# Nanobody against an MBL fold metallo-hydrolase

The target is an MBL fold metallo-hydrolase from Gammaproteobacteria, and the binder is a nanobody. Residues are numbered sequentially along each chain as shown.

Target sequence: MEVKKADDYQSWFIREGREALLIDPWFDQSLVEGSGWFLQRKKDKKSDLSIRELSLVTNIIITAPFEDHLHFKTLKEFPDANIWCSNQVKSILLKKNFKNKIHEFSSDTNLIGNLKVLVYPAGFPYNTTAHCLLISNDEDYKVFHEGHVVNKKIIKRNKIKADLAILTAEEVKFFGFLTLSMTLKNAISSCNLLGAKKLFITGSNPAKNSGFINNFLKLKKLDIDSLDDKIEILYESGTSISS

Starting nanobody: QVQLVESGGGLVQAGDSLRLSCAASGRNFIVIAMAWFRQAPGKEREFVAAIDWDEGTTYYADSVRGRFTISKDNAKNTVNLRMNSLKSEDTAIYYCAALLLIHGSDDKPPKPEVYWGQGTQVTVSS

The two are predicted to dock like this:
Amino acid sequence: MEVKKADDYQSWFIREGREALLIDPWFDQSLVEGSGWFLQRKKDKKSDLSIRELSLVTNIIITAPFEDHLHFKTLKEFPDANIWCSNQVKSILLKKNFKNKIHEFSSDTNLIGNLKVLVYPAGFPYNTTAHCLLISNDEDYKVFHEGHVVNKKIIKRNKIKADLAILTAEEVKFFGFLTLSMTLKNAISSCNLLGAKKLFITGSNPAKNSGFINNFLKLKKLDIDSLDDKIEILYESGTSISS
Amino acid sequence: QVQLVESGGGLVQAGDSLRLSCAASGRNFIVIAMAWFRQAPGKEREFVAAIDWDEGTTYYADSVRGRFTISKDNAKNTVNLRMNSLKSEDTAIYYCAALLLIHGSDDKPPKPEVYWGQGTQVTVSS
Repeated sequence: MEVKKADDYQSWFIREGREALLIDPWFDQSLVEGSGWFLQRKKDKKSDLSIRELSLVTNIIITAPFEDHLHFKTLKEFPDANIWCSNQVKSILLKKNFKNKIHEFSSDTNLIGNLKVLVYPAGFPYNTTAHCLLISNDEDYKVFHEGHVVNKKIIKRNKIKADLAILTAEEVKFFGFLTLSMTLKNAISSCNLLGAKKLFITGSNPAKNSGFINNFLKLKKLDIDSLDDKIEILYESGTSISS
Repeated sequence: QVQLVESGGGLVQAGDSLRLSCAASGRNFIVIAMAWFRQAPGKEREFVAAIDWDEGTTYYADSVRGRFTISKDNAKNTVNLRMNSLKSEDTAIYYCAALLLIHGSDDKPPKPEVYWGQGTQVTVSS
């Protein structure tokens, strides 16, 4: 299994054999409203995928209905790909007249190309709108992906373990003090719960973000270099991990 | 159609206590956090206290820590502010603020928004 951060935000490329899947592709230099939260997201790059890598894409997973995860213009570039999503996202895609084969997430194992995918709710407040993924191959290499807030109760209840965690570590503070998102400390704590020795940070550089909520929202810059830790941390777009 | 309905303000003497309440009413939202702000005459609106709807973590301005207590009622989408040992400098209009996740429809994504109440006057006489 090859796992690659496909852009400078939340798009992911996962290859197994002759097939690849994308997670939440957004390959446009644009400003969108991010994650149903009070933030606008800006991108400086389109994609870090080659033409060859893009040609391997047979399946797309959409984990959330927000504009920075469900980007219609990018999806139109993959008319032959199968799309896997929630019922809510499926309804949106059908309303927008998408002709792709659209699969709703199953509560059982989803077979997506050469990969097995288990789907669970995200953590509060995203637990009704967004999903996390446990992705595995036939060799039982496990990737856990959560683009929003980790649901620690689901990890514990289902005894979820992973080799690689793809998590956010963007500290968002309401009114300058009320933390409303994953911190780097929370991301590392979640890796320990999963037994993961590698953390791949998803999301953008916080200094490039802006929001609709004026002077009530502050973004804190992430300082990865301040950590003395047992977990390998990766964050750069275009970086690839092979199992 | 989300509305914030505040109650509990009034005129009291220094040393007295008051309880403010604010309820978020309407449909198709999840409360993420609620807060109290206040604005004294000639001053900017300032933060007083906040509570999140996840683990119930509370936050206080230094000027009210130890005197004010914020609490919530999840079932009623209500935040309360118990104000003890009131001082004349606590005289202000108190505003409820709510950070809500507004649910989308089948063809519209969910959207976060901040809502404000109309304010309730608290007057502390010496």

All structures here are computed models, and whether a substitution helped, hurt or left binding unchanged was also computed, not measured.

## Trial 1: W53F and Y59I

Both substitutions were in CDR2 of the starting design. The binder's Trp53 lay against the target's Phe124, and its Tyr59 covered the target's Phe177 and Leu178. Predicted affinity stayed about level, so the starting design remained the running best. Phe53 still met Phe124, and Ile59 still covered Phe177 and Leu178. The likely reason is that these greasy target residues accept either an aromatic or an aliphatic partner, although the paired test could hide two small opposing effects.

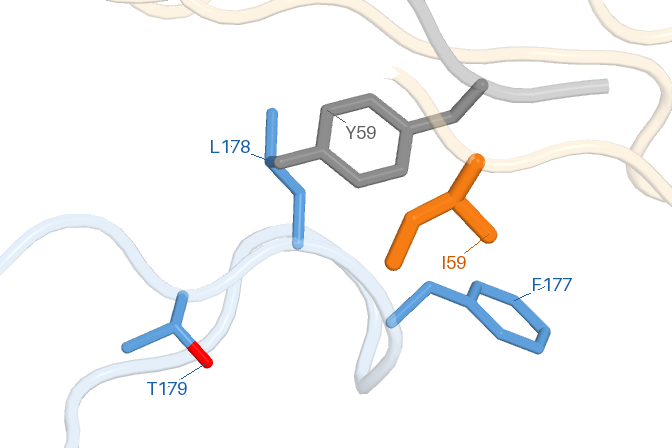
Close-up of Y59I, with the old side chain in gray, the new one in orange and the target's Phe177, Leu178 and Thr179 in blue. The close-ups each come from a single predicted structure, whose polar contacts are dashed; the text goes by what most predictions agree on, which may be fewer bonds.

## Trial 2: P112R

Pro112, in CDR3 of the starting design, touched only the target's Gly36. With arginine there, the nanobody was predicted to bind better, and P112R was carried forward. Arg112 formed a salt bridge with the target's Glu33 and a hydrogen bond to its Tyr126. It also came near the target's Arg41, a like charge that would be expected to cost something. The gain probably reflects a long, charged side chain finding polar partners that proline could not use.

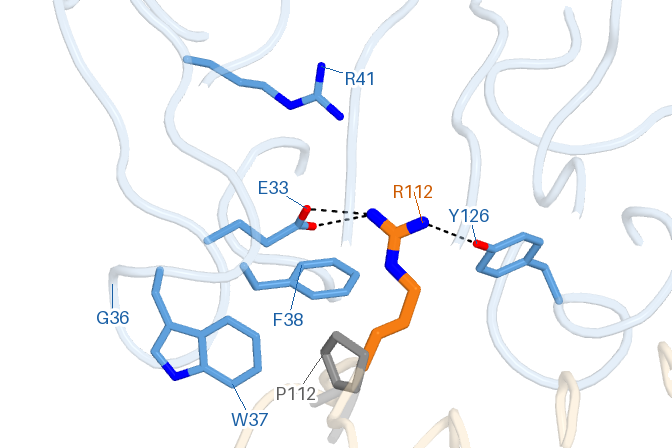
Close-up of P112R, showing the target's Glu33, Gly36, Trp37, Phe38, Arg41 and Tyr126.

## Trial 3: I30P

In the running best, Ile30 of CDR1 rested against the target's Phe124. I30P made the modelled interaction much weaker, and it was dropped. The model could not settle on a position for Pro30, so no new contacts can be read. Proline restricts the backbone, which may have disturbed the loop, but this is only an inference.

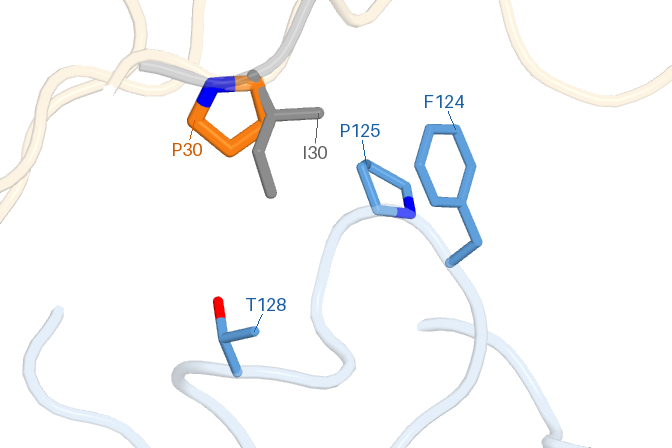
Close-up of I30P, showing the target's Phe124, Pro125 and Thr128.

## Trial 4: P110A

Pro110 sat in CDR3 against the target's Pro65 and Phe66. Computed binding went up with alanine, and P110A joined P112R in the running best. Ala110 kept both neighbours and added a backbone-to-backbone hydrogen bond with Pro65. Nearby, the binder's His103 gained a backbone hydrogen bond to the target's Gln88 and another hydrogen bond to its Thr128. A plausible reason is that alanine, unlike proline, has a backbone NH free for hydrogen bonding and is small enough to sit close.

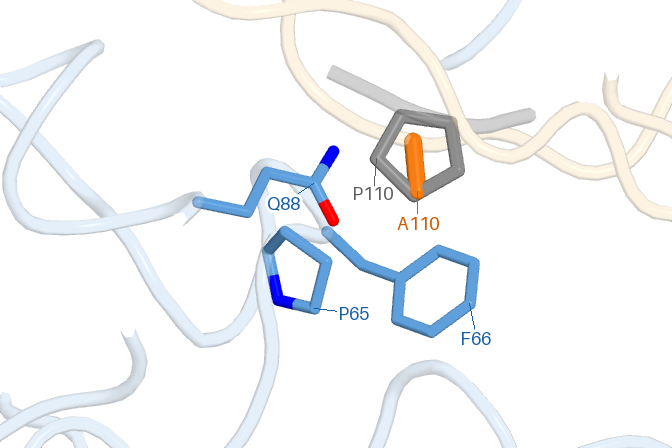
Close-up of P110A, showing the target's Pro65, Phe66 and Gln88.

## Trial 5: A110N and V114D

Ala110 had the contacts just described, while Val114, also in CDR3, lay against the target's Trp37 and Phe174. With both substitutions the design was far less likely to bind, by the model, and the running best stood. Neither Asn110 nor Asp114 could be placed reliably. A charged aspartate would be expected to suit the aromatic surroundings of position 114 poorly, but the trial cannot say which substitution did the harm.

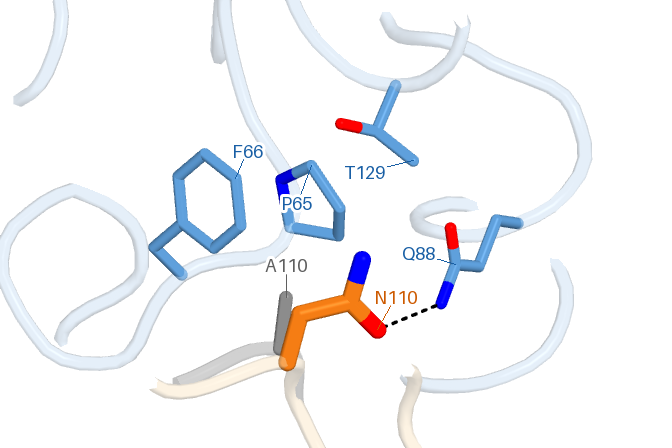
Close-up of A110N, showing the target's Pro65, Phe66, Gln88 and Thr129.

## Trial 6: A50S

Ala50, in CDR2, made a small contact with the target's Phe177. Serine left predicted affinity essentially unchanged, and Ala50 was kept. Ser50 lost Phe177 and only grazed the target's Phe175. Elsewhere, the binder's Leu99 reached the target's Phe38, while its Asp106 let go of the target's Ser91. Alanine and serine are similar in size, which may be why so little changed.

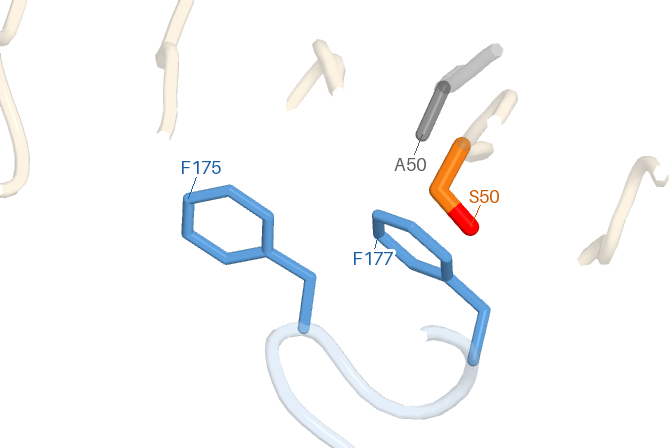
Close-up of A50S, showing the target's Phe175 and Phe177.

## Trial 7: L101V and A110V

Leu101, in CDR3, nestled among the target's Phe66, Pro125 and Tyr126, and Ala110 held Pro65 and Phe66. Predicted affinity fell sharply with the two valines, and neither was kept. Val101 retained only Phe66. Val110 preserved all of alanine's contacts, including the backbone hydrogen bond, but His103 lost its hydrogen bonds to Gln88 and Thr128. The shorter side chain at 101 probably left part of its pocket unfilled, though the share owed to each valine is unknown.

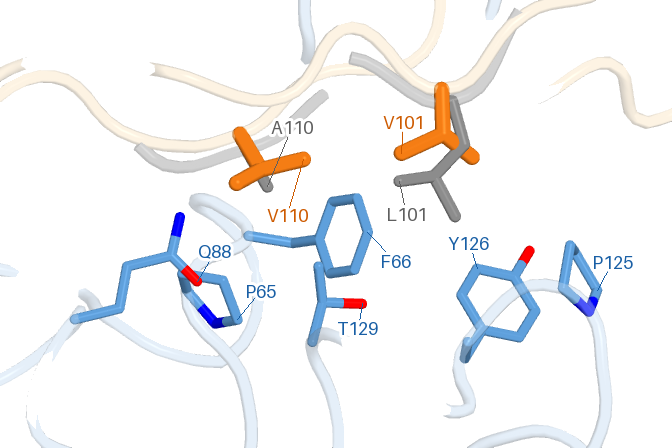
Close-up of A110V and L101V, showing the target's Pro65, Phe66, Gln88, Pro125, Tyr126 and Thr129.

## Trial 8: D54N and A110Y

Asp54, in CDR2, lay beside the target's Phe124, and Ala110 was still at its place by Pro65 and Phe66. This pair was predicted to bind much worse, so the running best did not move. Asn54 kept its contact with Phe124. Tyr110 kept alanine's contacts and added the target's Thr129, but Ile30 lost Phe124, Leu101 lost Pro125 and His103 lost its backbone hydrogen bond to Gln88. Tyrosine's bulk may have pushed the neighbouring loops out of place, although the pairing leaves that unproven.

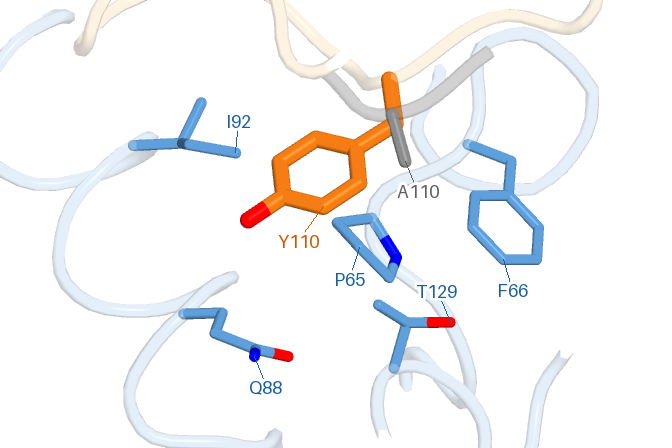
Close-up of A110Y, showing the target's Pro65, Phe66, Gln88, Ile92 and Thr129.

## Trial 9: Y59F

Tyr59 again covered the target's Phe177 and Leu178. Removing its hydroxyl made no real difference to computed binding, and tyrosine was retained. Phe59 touched the same two residues. The hydroxyl had no recorded partner on the target, so its loss would be expected to matter little.

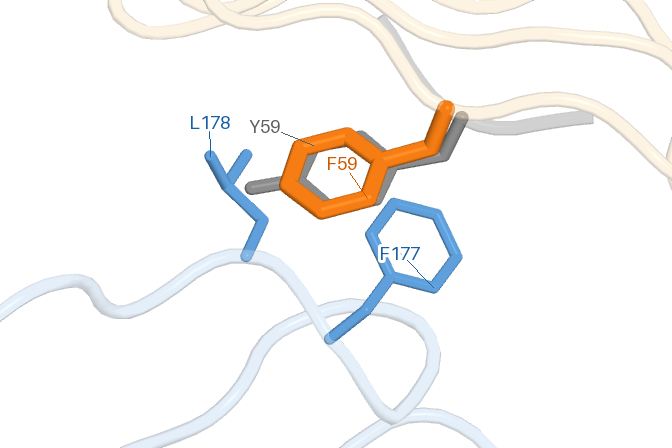
Close-up of Y59F, showing the target's Phe177 and Leu178.

## Trial 10: S105L and P109A

Both positions are in CDR3. Ser105 just reached the target's Gln88 and Ile92, while Pro109 lay against its Glu67 and Phe72. The modelled interaction got weaker, and both substitutions were discarded. Leu105 had no lasting contact with the target, and Ala109 kept Glu67 but lost Phe72. His103 lost its backbone hydrogen bond to Gln88, and Asp106 lost its contact with Ser91 and its backbone-to-backbone hydrogen bond with Ile92. Less surface at 109 is one likely contributor, but the two changes were not separated.

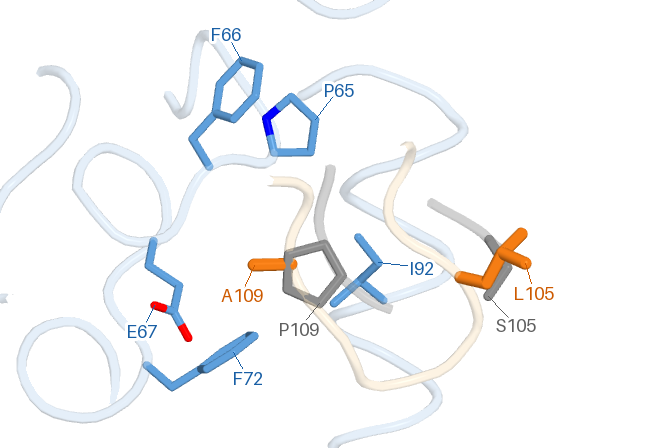
Close-up of P109A and S105L, showing the target's Pro65, Phe66, Glu67, Phe72 and Ile92.

## Trial 11: L101E

Leu101 still filled the space between the target's Phe66, Pro125 and Tyr126. Glutamate alone there sent predicted affinity down steeply, and leucine stayed. Glu101 had no dependable position in the model. A negative charge is costly to bury among hydrophobic groups, which probably explains the loss.

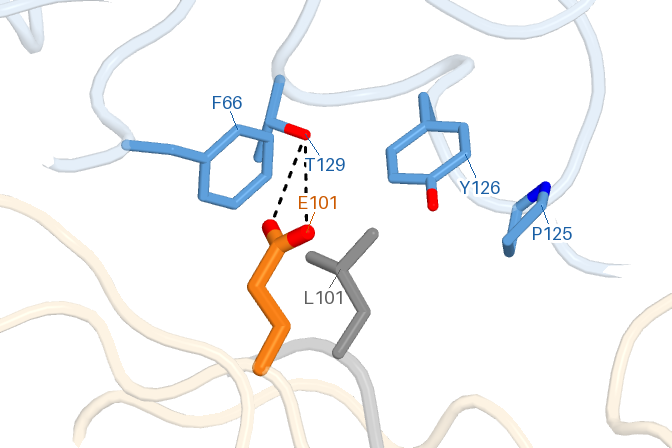
Close-up of L101E, showing the target's Phe66, Pro125, Tyr126 and Thr129.

## Trial 12: I30T and P109F

Ile30 touched the target's Phe124 and Pro125, and Pro109 touched its Glu67 and Phe72. Together the substitutions raised predicted affinity, and both entered the running best. Thr30 kept only Phe124. Phe109 spread across Phe66, Glu67, Leu70, Phe72 and Ile92, and the binder's Asp107 formed a salt bridge with the target's Lys95. Arg112 lost its salt bridge with Glu33. The wider aromatic surface at 109 is the likelier source of the gain, since position 30 lost a contact, but neither change was tested alone.

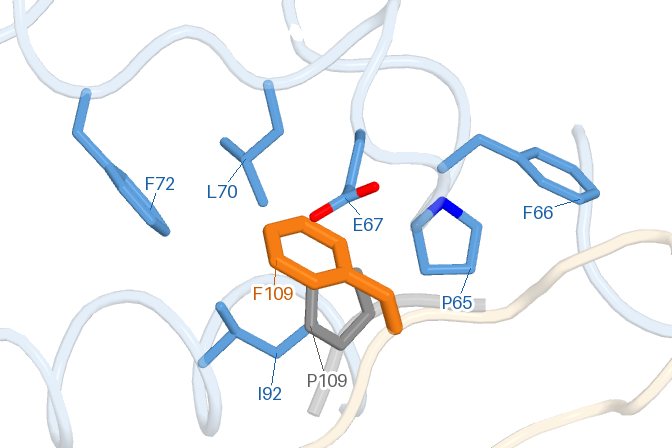
Close-up of P109F, showing the target's Pro65, Phe66, Glu67, Leu70, Phe72 and Ile92.

## Trial 13: V31T and I102L

Val31, in CDR1, only brushed the target's Phe124, and Ile102, in CDR3, had no lasting contact. The new version was more likely to bind, by the model, and both substitutions were carried forward. Thr31 and Leu102 touched the target no more than their predecessors had. Asp106 gained a salt bridge with Lys95, while Lys108 lost a backbone hydrogen bond to Gln88. The direct contacts of the substituted residues do not explain the improvement.

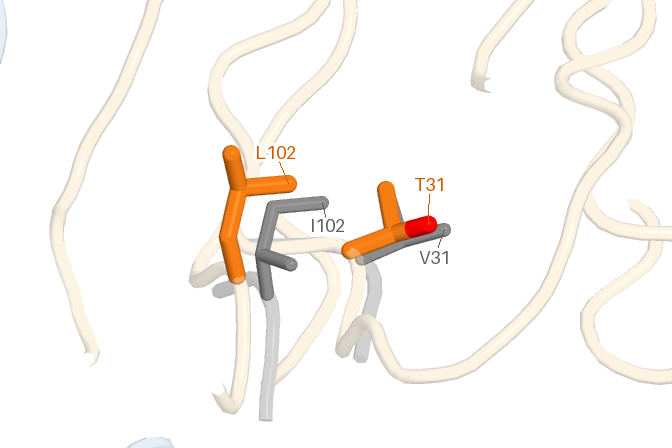
Close-up of V31T and I102L, where no target residue is close enough to be drawn.

## Trial 14: I32F and L101W

Ile32, in CDR1, met the target's Pro125, and Leu101 kept its place by Phe66, Pro125 and Tyr126. Computed binding went down by a large margin, and the running best was unchanged. Phe32 gained Tyr126 and Leu180. Trp101 lost Pro125 but formed a hydrogen bond to Thr129. Meanwhile, Arg112 lost its hydrogen bond to Tyr126, and His103 lost its contact with Thr128. Two larger side chains may have crowded this area, but their effects cannot be told apart.

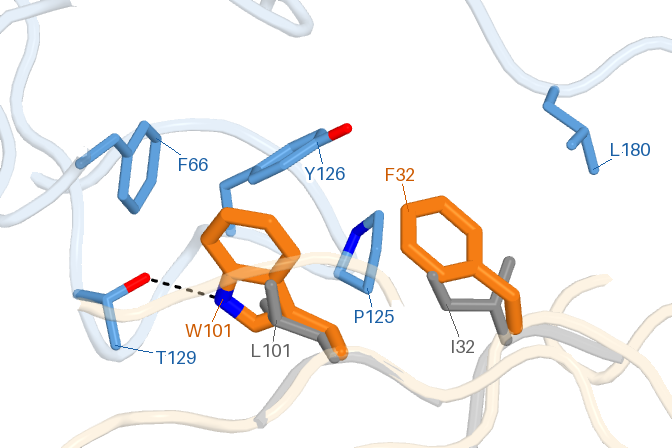
Close-up of L101W and I32F, showing the target's Phe66, Pro125, Tyr126, Thr129 and Leu180.

## Trial 15: L101N and V114A

Leu101 had the same three neighbours, and Val114 lay against the target's Trp37 and Phe174. The pair was predicted to bind far worse and was not kept. Asn101 made hydrogen bonds to the backbone of Pro125 and to Thr129, but lost its contact with Phe66. Ala114 lost Phe174. New polar bonds apparently did not repay the lost hydrophobic contact, though either substitution could have contributed.

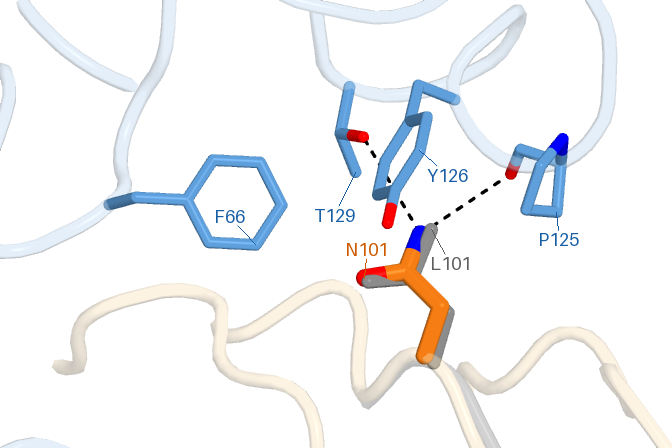
Close-up of L101N, showing the target's Phe66, Pro125, Tyr126 and Thr129.

## Final design

The overall best was the design from trial 13, carrying I30T, V31T, I102L, P109F, P110A and P112R. It was predicted to bind far better than the starting nanobody.

Final nanobody: QVQLVESGGGLVQAGDSLRLSCAASGRNFTTIAMAWFRQAPGKEREFVAAIDWDEGTTYYADSVRGRFTISKDNAKNTVNLRMNSLKSEDTAIYYCAALLLLHGSDDKFAKREVYWGQGTQVTVSS

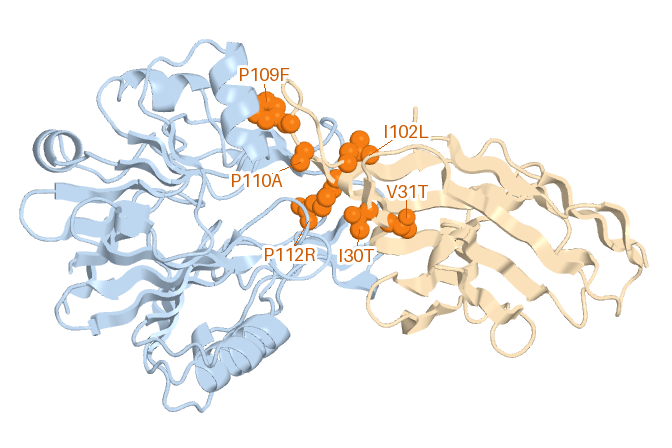
The whole final complex, with the target in pale blue, the binder in pale orange and the side chains that differ from the start as orange spheres.

## What this target wants from a binder

The predictions favored a CDR3 that fits closely against a largely hydrophobic surface. Leucine suited position 101, between Phe66, Pro125 and Tyr126. Glutamate failed there on its own, and valine, tryptophan and asparagine all appeared in much weaker pairs. Position 110 favored alanine beside Pro65 and Phe66; asparagine, valine and tyrosine fared badly, though always with a second substitution.

Position 109 seemed to reward a broad aromatic side chain and to suffer from a small one, but both results came from pairs. Arginine at 112 helped by itself, and its hydrogen bond to Tyr126 persisted in the final model. Valine at 114 looked worth keeping, since aspartate and alanine there both featured in failed pairs. Asp106 and Asp107 faced Lys95, which makes acidic side chains sensible there, although neither was substituted.

CDR2 was more forgiving. Position 59 needed a hydrophobic surface over Phe177 and Leu178 more than a hydroxyl, and position 50 tolerated alanine or serine. In CDR1, proline at 30 was best avoided, while threonine was acceptable alongside P109F.